Designing a nanobody against a dynein light chain

The target is a dynein light chain from Chattonellaceae, or possibly one domain of it: MSKSKKSKRGGSSEPEPDEIYDFPLLQEAAGKVAQEALARVLEGQRFHPAKVAEWTDLVCQETLAGLRGLSRGLKFAVSCLVFQKGAEGEGVAEAAPLATTVCGHWDPARDGALSLRWENASIGCLLVVSGYAL

The starting nanobody, numbered sequentially along its chain like the target, is: QVKLEESGGGLVQAGRSLRLSCAASEHPDKFNWIGWFRQAPGKERESVAVIFSKVGATSYADSVKGRFTISRDNAKKTLYLQMNSLKPEDTAVYYCAALRADRPGRVSWGQGTQVTVSS

Folding the sequences together gives this model.
């Protein structure tokens, strides 16, 4: 009985959905999930080069766990970049503003991405969450 | 399976308002999400507005932003959809739907309530 609901999306006469399959519908919720995950891992931390690999892995794991609570039907990918902020009064070599973008050859009604910036006194982070109706 | 029962649909003139209700058999904390969907004749079912209970977020379809407001009353186990500035394009059967936090669960759907918006 549980098989026929796996039809592809985007066509007419789609069956009743088993999950939410529209990433754009999830964007605000996904942002909150990601912000909470970032805070859980990075809040209260000072930048430490030896910790970066651990932090990025934990942020990705925590974010993915929260995203599964929003939708179990979308495929998600999470990319996390952690970097050291410059001291106040001295920009971090006043690097150019960081930006990220994600593009796909996808269905914009179903698929998408969001980018988040998080920081504390010494740590900066850029997180990208993308979701795909596959 | 969660039981969901919609009410409040009807025939209404364009520009006017309606409020839909959905009585749920479970406390809202039991849901990953609960929301309103709609299906016009000959069209696929689309999401209208959803509450993601665990994260405290809501989402709206672009076509209803600014006009529709989803809300809930946890004590009454009731979900609402306030529909203002109704347009003929809003004519559809409106469904309440929810997904329990239970991993093996499926989306539960109500029977639907008809909303018809006349010019």
């Amino acid at each position: 009985m549980s098989k026929s609901k796996k039809s592809k999306r985007g066509g007419s006469s789609e069956p009743e959905p088993d999950e939410i399959y529209d990433f754009p519908l999830l964007q605000e919720a996904a942002g909150k999930v990601a912000q909470e995950a970032l805070a859980r891992v990075l809040e209260g931390q000072r930048f430490h080069p030896a910790k970066v690999a651990e932090w990025t892995d934990l942020v990705c794991q925590e974010t993915l766990a929260g995203l599964r609570g929003l939708s179990r039907g979308l495929k998600f990918a999470v990319s996390c970049l952690v970097f050291q902020k410059g001291a106040e009064g001295e920009g971090v070599a006043e690097a150019a503003p960081l930006a990220t973008t994600v593009c796909g050859h996808w269905d914009p009604a179903r698929d998408g991405a969001l980018s988040l910036r998080w920081e504390n006194a010494s740590i900066g982070c850029l997180l990208v969450v993308s979701g795909y109706a596959l | 399976q969660v039981k969901l029962e919609e009410s409040g649909g009807g025939l209404v003139q364009a520009g006017r308002s309606l409020r839909l209700s959905c009585a749920a058999s479970e406390h809202p904390d039991k849901f990953n999400w609960i929301g309103w969907f709609r299906q016009a004749p000959g069209k696929e079912r689309e999401s209208v507005a959803v509450i993601f209970s665990k994260v405290g977020a809501t989402s709206y379809a672009d076509s209803v932003k600014g006009r529709f407001t989803i809300s809930r009353d946890n004590a009454k186990k009731t979900l609402y959809l306030q529909m203002n500035s109704l347009k003929p394009e809003d004519t559809a059967v409106y469904y309440c739907a929810a997904l329990r936090a239970d991993r093996p669960g499926r989306v539960s759907w109500g029977q639907g309530t008809q909303v018809t918006v006349s010019s």

Every structure and every shift in binding described here comes from computation, with nothing measured.

Q: The first step changes the binder's CDR2: V to I at position 50, G to P at position 56 and S to D at position 59. V50 rests on target I20, G56 hydrogen-bonds through its backbone to target K32, and S59 lies against target L25, bonding to its backbone. How does it fare?

A: It ranks far lower than the start, which remains the incumbent, and has no reliable pose. Proline may strain the loop, or aspartate may put a charge against leucine.

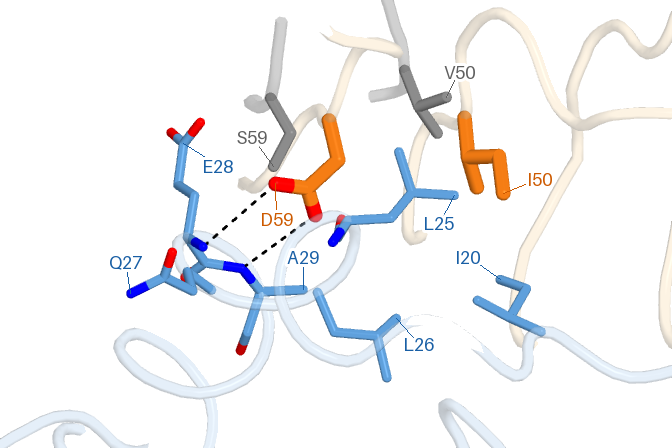
S to D at position 59 and V to I at position 50 near target I20 and L25, with old side chains gray, new ones orange and target residues blue. The close-ups each come from a single predicted structure, whose polar contacts are dashed; some don't hold up in repeat predictions, and the text doesn't count them.

Q: What about F to Y at position 52 and L to E at position 99? F52 nestles among target I20, L26, A29 and L70, while L99 grazes target E19 and R72.

A: The pair is predicted to be very damaging, and the binder cannot be placed with confidence. A hydroxyl may be costly to bury in so hydrophobic a patch, though glutamate could share the blame.

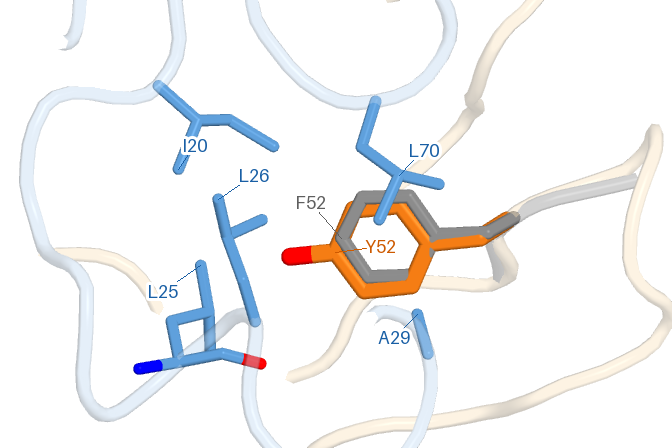
F to Y at position 52, laid onto the earlier pose, with target I20, L26, A29 and L70.

Q: Next come V to S at position 55, G to Y at position 56 and R to N at position 100. V55 leans on target A29, G56 bonds to target K32, and R100 has no steady partner. What happens?

A: A much weaker binder is expected, with no trustworthy pose. Serine offers less nonpolar surface, and tyrosine may not fit a turn shaped around glycine.

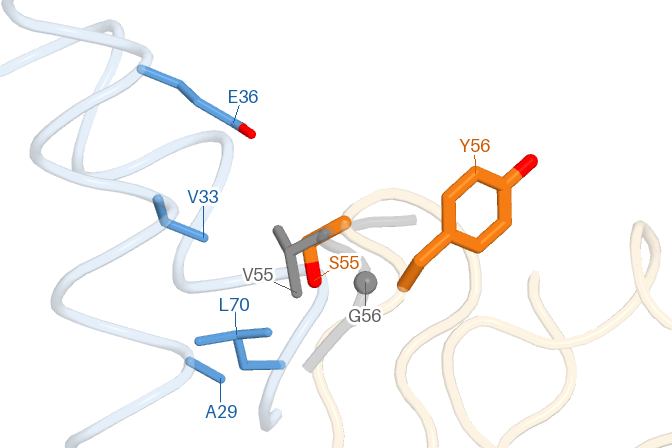
V to S at position 55 and G to Y at position 56, near target A29, V33 and E36.

Q: Suppose the changes are A to W at position 57, D to Q at position 102 and P to Y at position 104. A57 sits against target E28 and A29, D102 makes no lasting contact, and P104 brushes target R72. What follows?

A: The step is computed to be highly unfavorable, leaving the pose uncertain. Tryptophan may be too bulky beside the target helix.

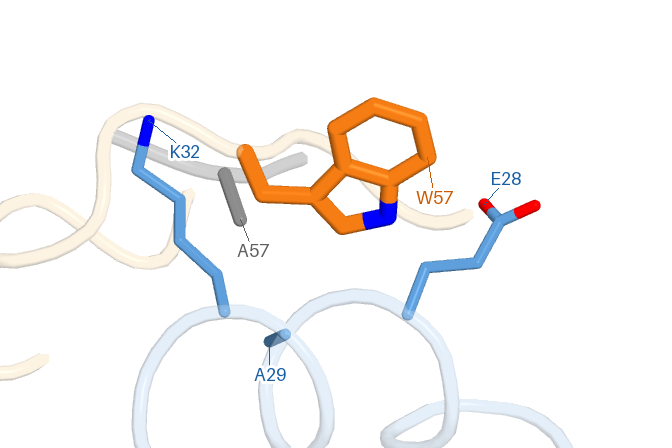
A to W at position 57, beside target E28, A29 and K32.

Q: How do R to E at position 100 and V to T at position 107 fare? In the binder's CDR3, R100 has no steady partner and V107 touches target D18.

A: They are predicted to boost binding and give a new incumbent. T107 hydrogen-bonds to target E19, while E100 still lacks a steady contact. Threonine keeps valine's shape but adds a hydroxyl, which plausibly suits this acidic loop, although the charge reversal may also contribute.

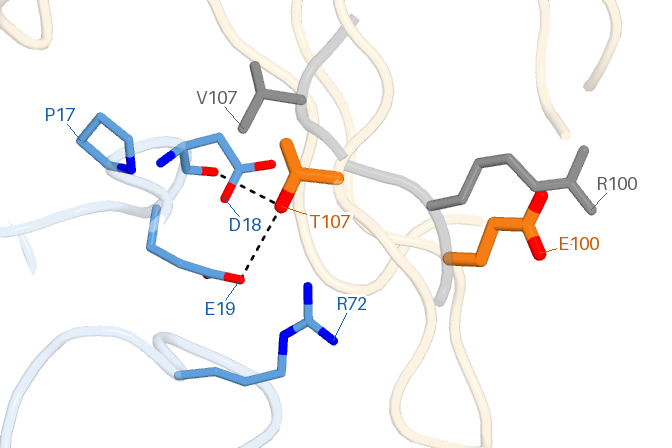
V to T at position 107 and R to E at position 100, with target D18, E19 and R72.

Q: Now take V to G at position 50, L to P at position 99 and T to I at position 107. V50 touches target I20, L99 skims target G69 and R72, and T107 bonds to target E19. Where does this rank?

A: It ranks lower, and the pose shifts. I107 meets target D18 and I20 without the hydrogen bond, G50 only grazes target Y21, and P99 has no steady contact. Binder W33 and F52 reach target Y21, but W33 loses its hold on target L70. The new packing apparently fails to repay these losses.

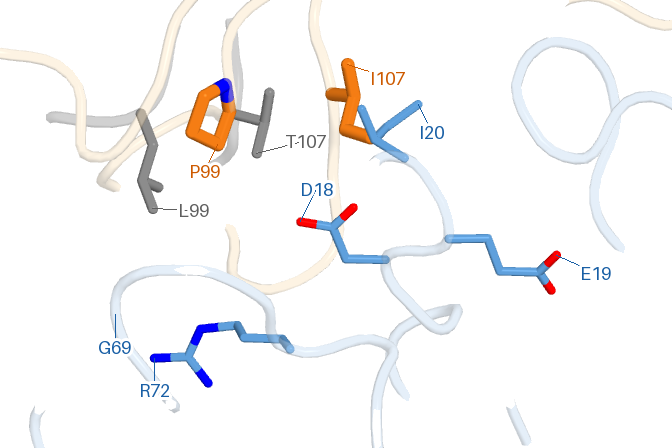
T to I at position 107 and L to P at position 99, with target D18, E19, I20 and R72.

Q: What comes of W to I at position 33, T to A at position 58 and G to E at position 105? W33 lies against target I20 and L70 and bonds to the latter's backbone. T58 grazes target E28, and G105's backbone bonds to target R72.

A: Predicted binding falls steeply, and no dependable pose emerges. Isoleucine lacks tryptophan's broad ring and its hydrogen-bond donor, a likely part of the cost.

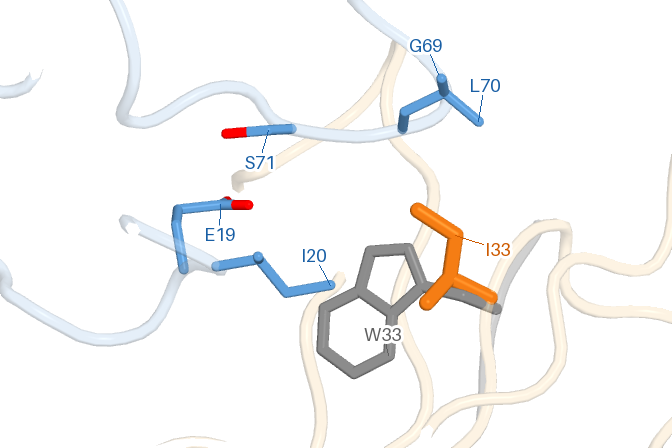
W to I at position 33, laid onto the earlier pose, near target I20 and L70.

Q: Consider N to S at position 32, F to L at position 52 and P to E at position 104. N32 rests on target G69, F52 fills the hydrophobic patch, and P104 brushes target R72. What is the result?

A: The variant ranks far lower and cannot be positioned reliably. Leucine is hydrophobic but may not span the patch as a flat ring does.

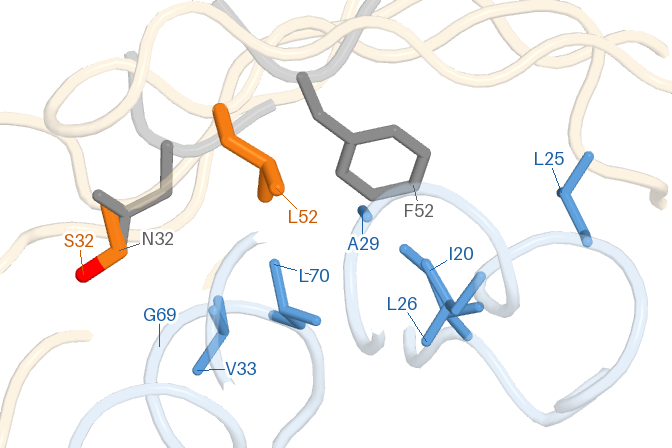
F to L at position 52 and N to S at position 32, with target I20, L26, G69 and L70.

Q: And A to I at position 57, G to R at position 105 and R to G at position 106? A57 touches target E28 and A29, G105 bonds to target R72, and R106 has no steady partner.

A: This step is predicted to be advantageous and becomes the incumbent. I57 keeps the same partners, R105 has no steady contact, and G106 grazes target R72. Binder V55 now reaches target K32, while the backbone bonds from positions 56 and 105 disappear. Fuller packing against the helix may outweigh them, but no change is tested alone.

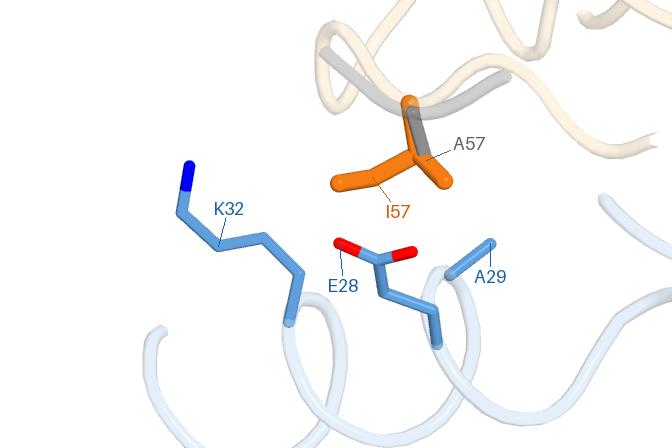
A to I at position 57, against target E28, A29 and K32.

Q: What if the step is N to M at position 32, F to Y at position 52 and I to S at position 57? N32 meets target G69, F52 the hydrophobic patch, and I57 target E28 and A29.

A: It is expected to be a far weaker binder, with an unresolved pose. Tyrosine may again be too polar, and serine probably gives up packing.

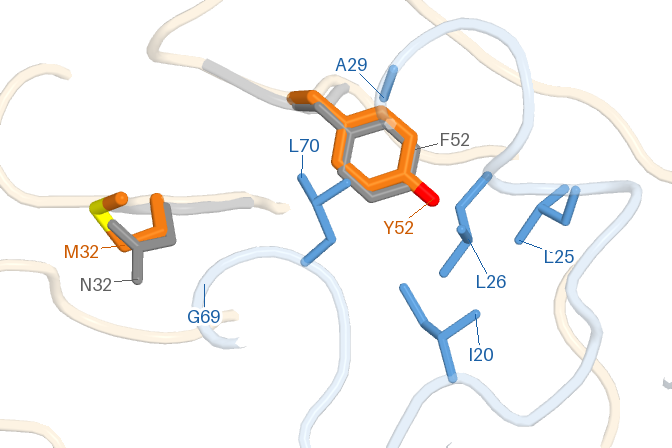
F to Y at position 52 and N to M at position 32, laid onto the earlier pose, with target I20, L26, G69 and L70.

Q: Try I to L at position 57, S to A at position 59 and L to I at position 99. I57 touches target E28 and A29, S59 bonds to target L25, and L99 leans on target R72. How does this compare?

A: It is computed to be strongly unfavorable. L57 adds a contact with target K32, but A59 touches target L25 without the hydrogen bond, and I99 only skims target E19 and R72. The missing hydroxyl and looser CDR3 packing are both plausible causes.

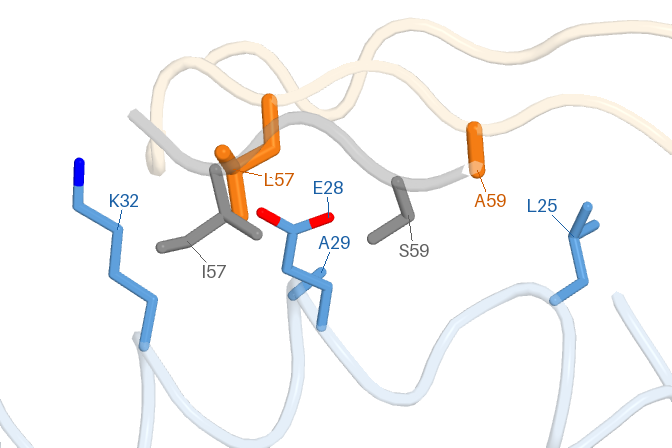
I to L at position 57 and S to A at position 59, with target L25, E28, A29 and K32.

Q: Where do N to F at position 32 and S to N at position 59 lead? N32 rests on target G69, and S59 bonds to the backbone of target L25.

A: They are predicted to diminish binding greatly, and the model finds no convincing placement. Both side chains grow, so crowding at either site is possible.

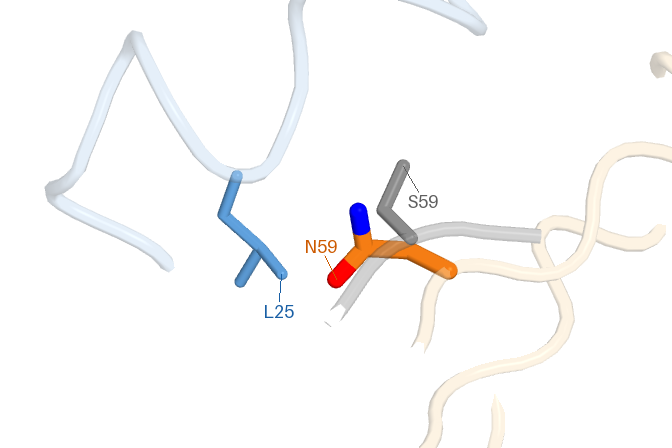
S to N at position 59, beside target L25.

Q: What of I to Y at position 57, S to W at position 59 and R to Y at position 103? I57 touches target E28 and A29, S59 bonds to target L25, and R103 grazes target R72.

A: The design ranks much lower. Y57 also reaches target K32, binder F52 gains target L25, and Y103 still grazes target R72. W59 lies against target L25 without the hydrogen bond, suggesting that extra bulk is a poor substitute for serine's fit.

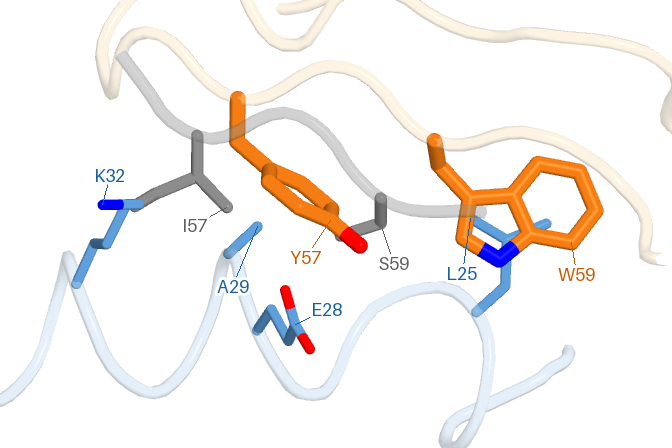
I to Y at position 57 and S to W at position 59, with target L25, E28, A29 and K32.

Q: This step makes L to Q at position 99, R to P at position 103 and P to R at position 104. L99 leans on target R72, R103 skims it, and P104 has no steady partner. What is expected?

A: A stronger binder is expected, and it takes over as the incumbent. The pose shifts, and Q99 hydrogen-bonds to target E19 while still touching target R72. P103 grazes that arginine, and R104 has no steady contact. A neutral amide seems well suited between opposite charges, though the relocated proline may also help shape the loop.

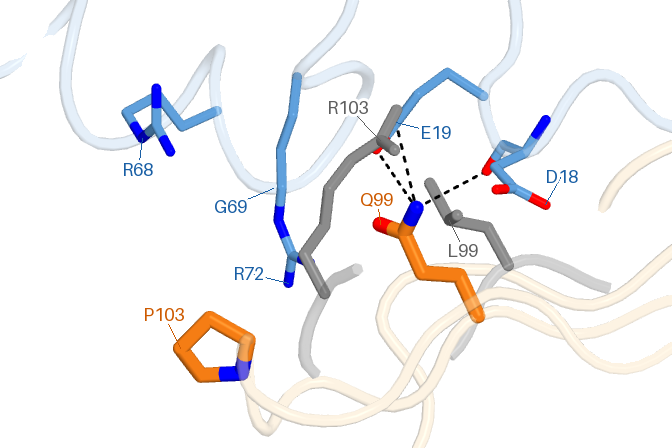
L to Q at position 99 and R to P at position 103, with target E19 and R72.

Q: How about V to F at position 50, S to R at position 59 and R to W at position 105? V50 touches target I20, S59 bonds to target L25, and R105 brushes target R72.

A: The combination is predicted to be severely damaging. F50 and R59 keep the old contacts, and W105 adds a backbone bond to target R72. Yet the pose shifts: despite gains elsewhere, binder F52 leaves target I20, and binder Q99 and T107 lose their bonds to target E19 and D18. Bulkier residues may push the binder out of register.

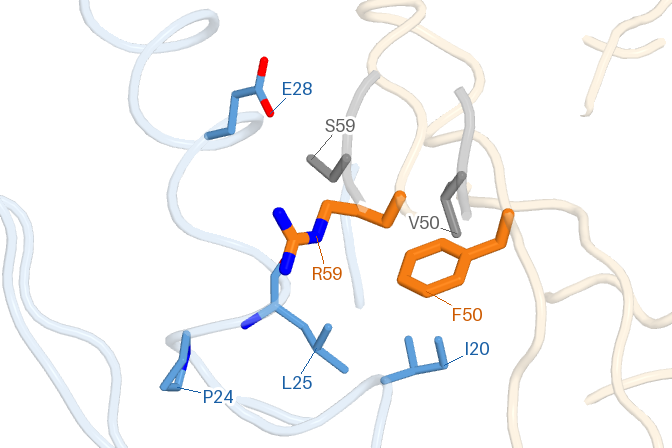
S to R at position 59 and V to F at position 50, with target I20 and L25.

Q: What happens with K to R at position 54, G to D at position 56 and E to S at position 100? K54 and G56 now have no steady partners, and E100 skims target R72.

A: The changes are predicted to be tolerated, ranking about level, so the incumbent stays. R54 approaches the like charge of target R40, D56 has no steady contact, and S100 grazes target R72. Binder V50 gains target L25 and binder W109 bonds to the backbone of target P17, perhaps offsetting the repulsion.

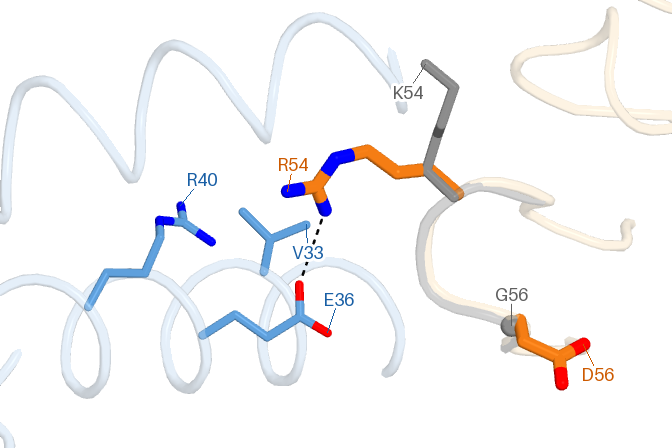
K to R at position 54 and G to D at position 56, near target E36 and R40.

Q: What results from F to I at position 52, S to G at position 59 and A to G at position 101? F52 fills the hydrophobic patch, S59 bonds to target L25, and A101 has no steady contact.

A: The step is computed to be very unfavorable, with no credible pose. Removing both the ring and the hydroxyl probably weakens CDR2's grip.

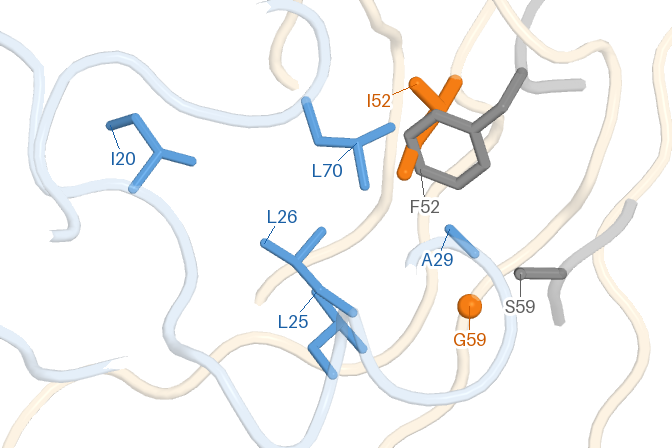
F to I at position 52 and S to G at position 59, with target I20, L25, L26, A29 and L70.

The best design overall is the incumbent from the step that introduces Q99. It ranks far higher than the start, has a confidently predicted interface, and carries I57, Q99, E100, P103, R104, R105, G106 and T107: QVKLEESGGGLVQAGRSLRLSCAASEHPDKFNWIGWFRQAPGKERESVAVIFSKVGITSYADSVKGRFTISRDNAKKTLYLQMNSLKPEDTAVYYCAAQEADPRRGTSWGQGTQVTVSS

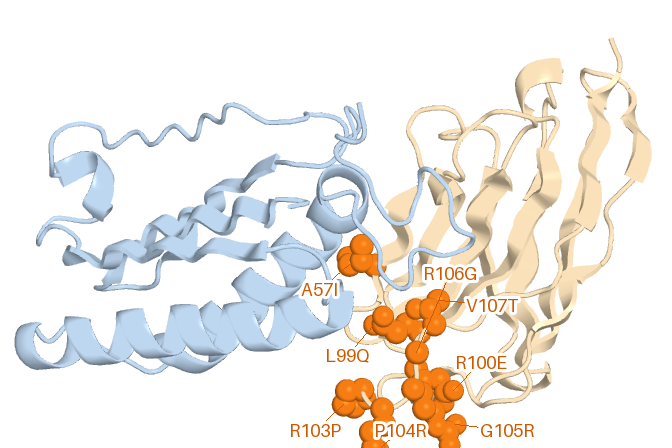
The final complex, with the target pale blue, the binder pale orange and side chains that differ from the start as orange spheres.

Since changes always come in groups, lessons about single positions are inferences. The predictions favor a hydrophobic core of contacts, with binder F52 among target I20, L26, A29 and L70, binder W33 and V50 on target I20, and binder N32 beside target G69. Along the target helix, they favor branched nonpolar residues at binder positions 55 and 57, and a small serine at 59 bonding to the backbone of target L25. Facing acidic target D18 and E19, they favor neutral hydrogen-bonding residues such as binder Q99 and T107.

Binder positions 54, 56, 100 and 103 to 106 accept some substitutions. The predictions argue against replacing binder F52 or S59, since every step that does so ranks far lower, and against adding bulky rings at 50 or 57 or gaining contacts at the expense of the established hydrogen bonds to the acidic loop.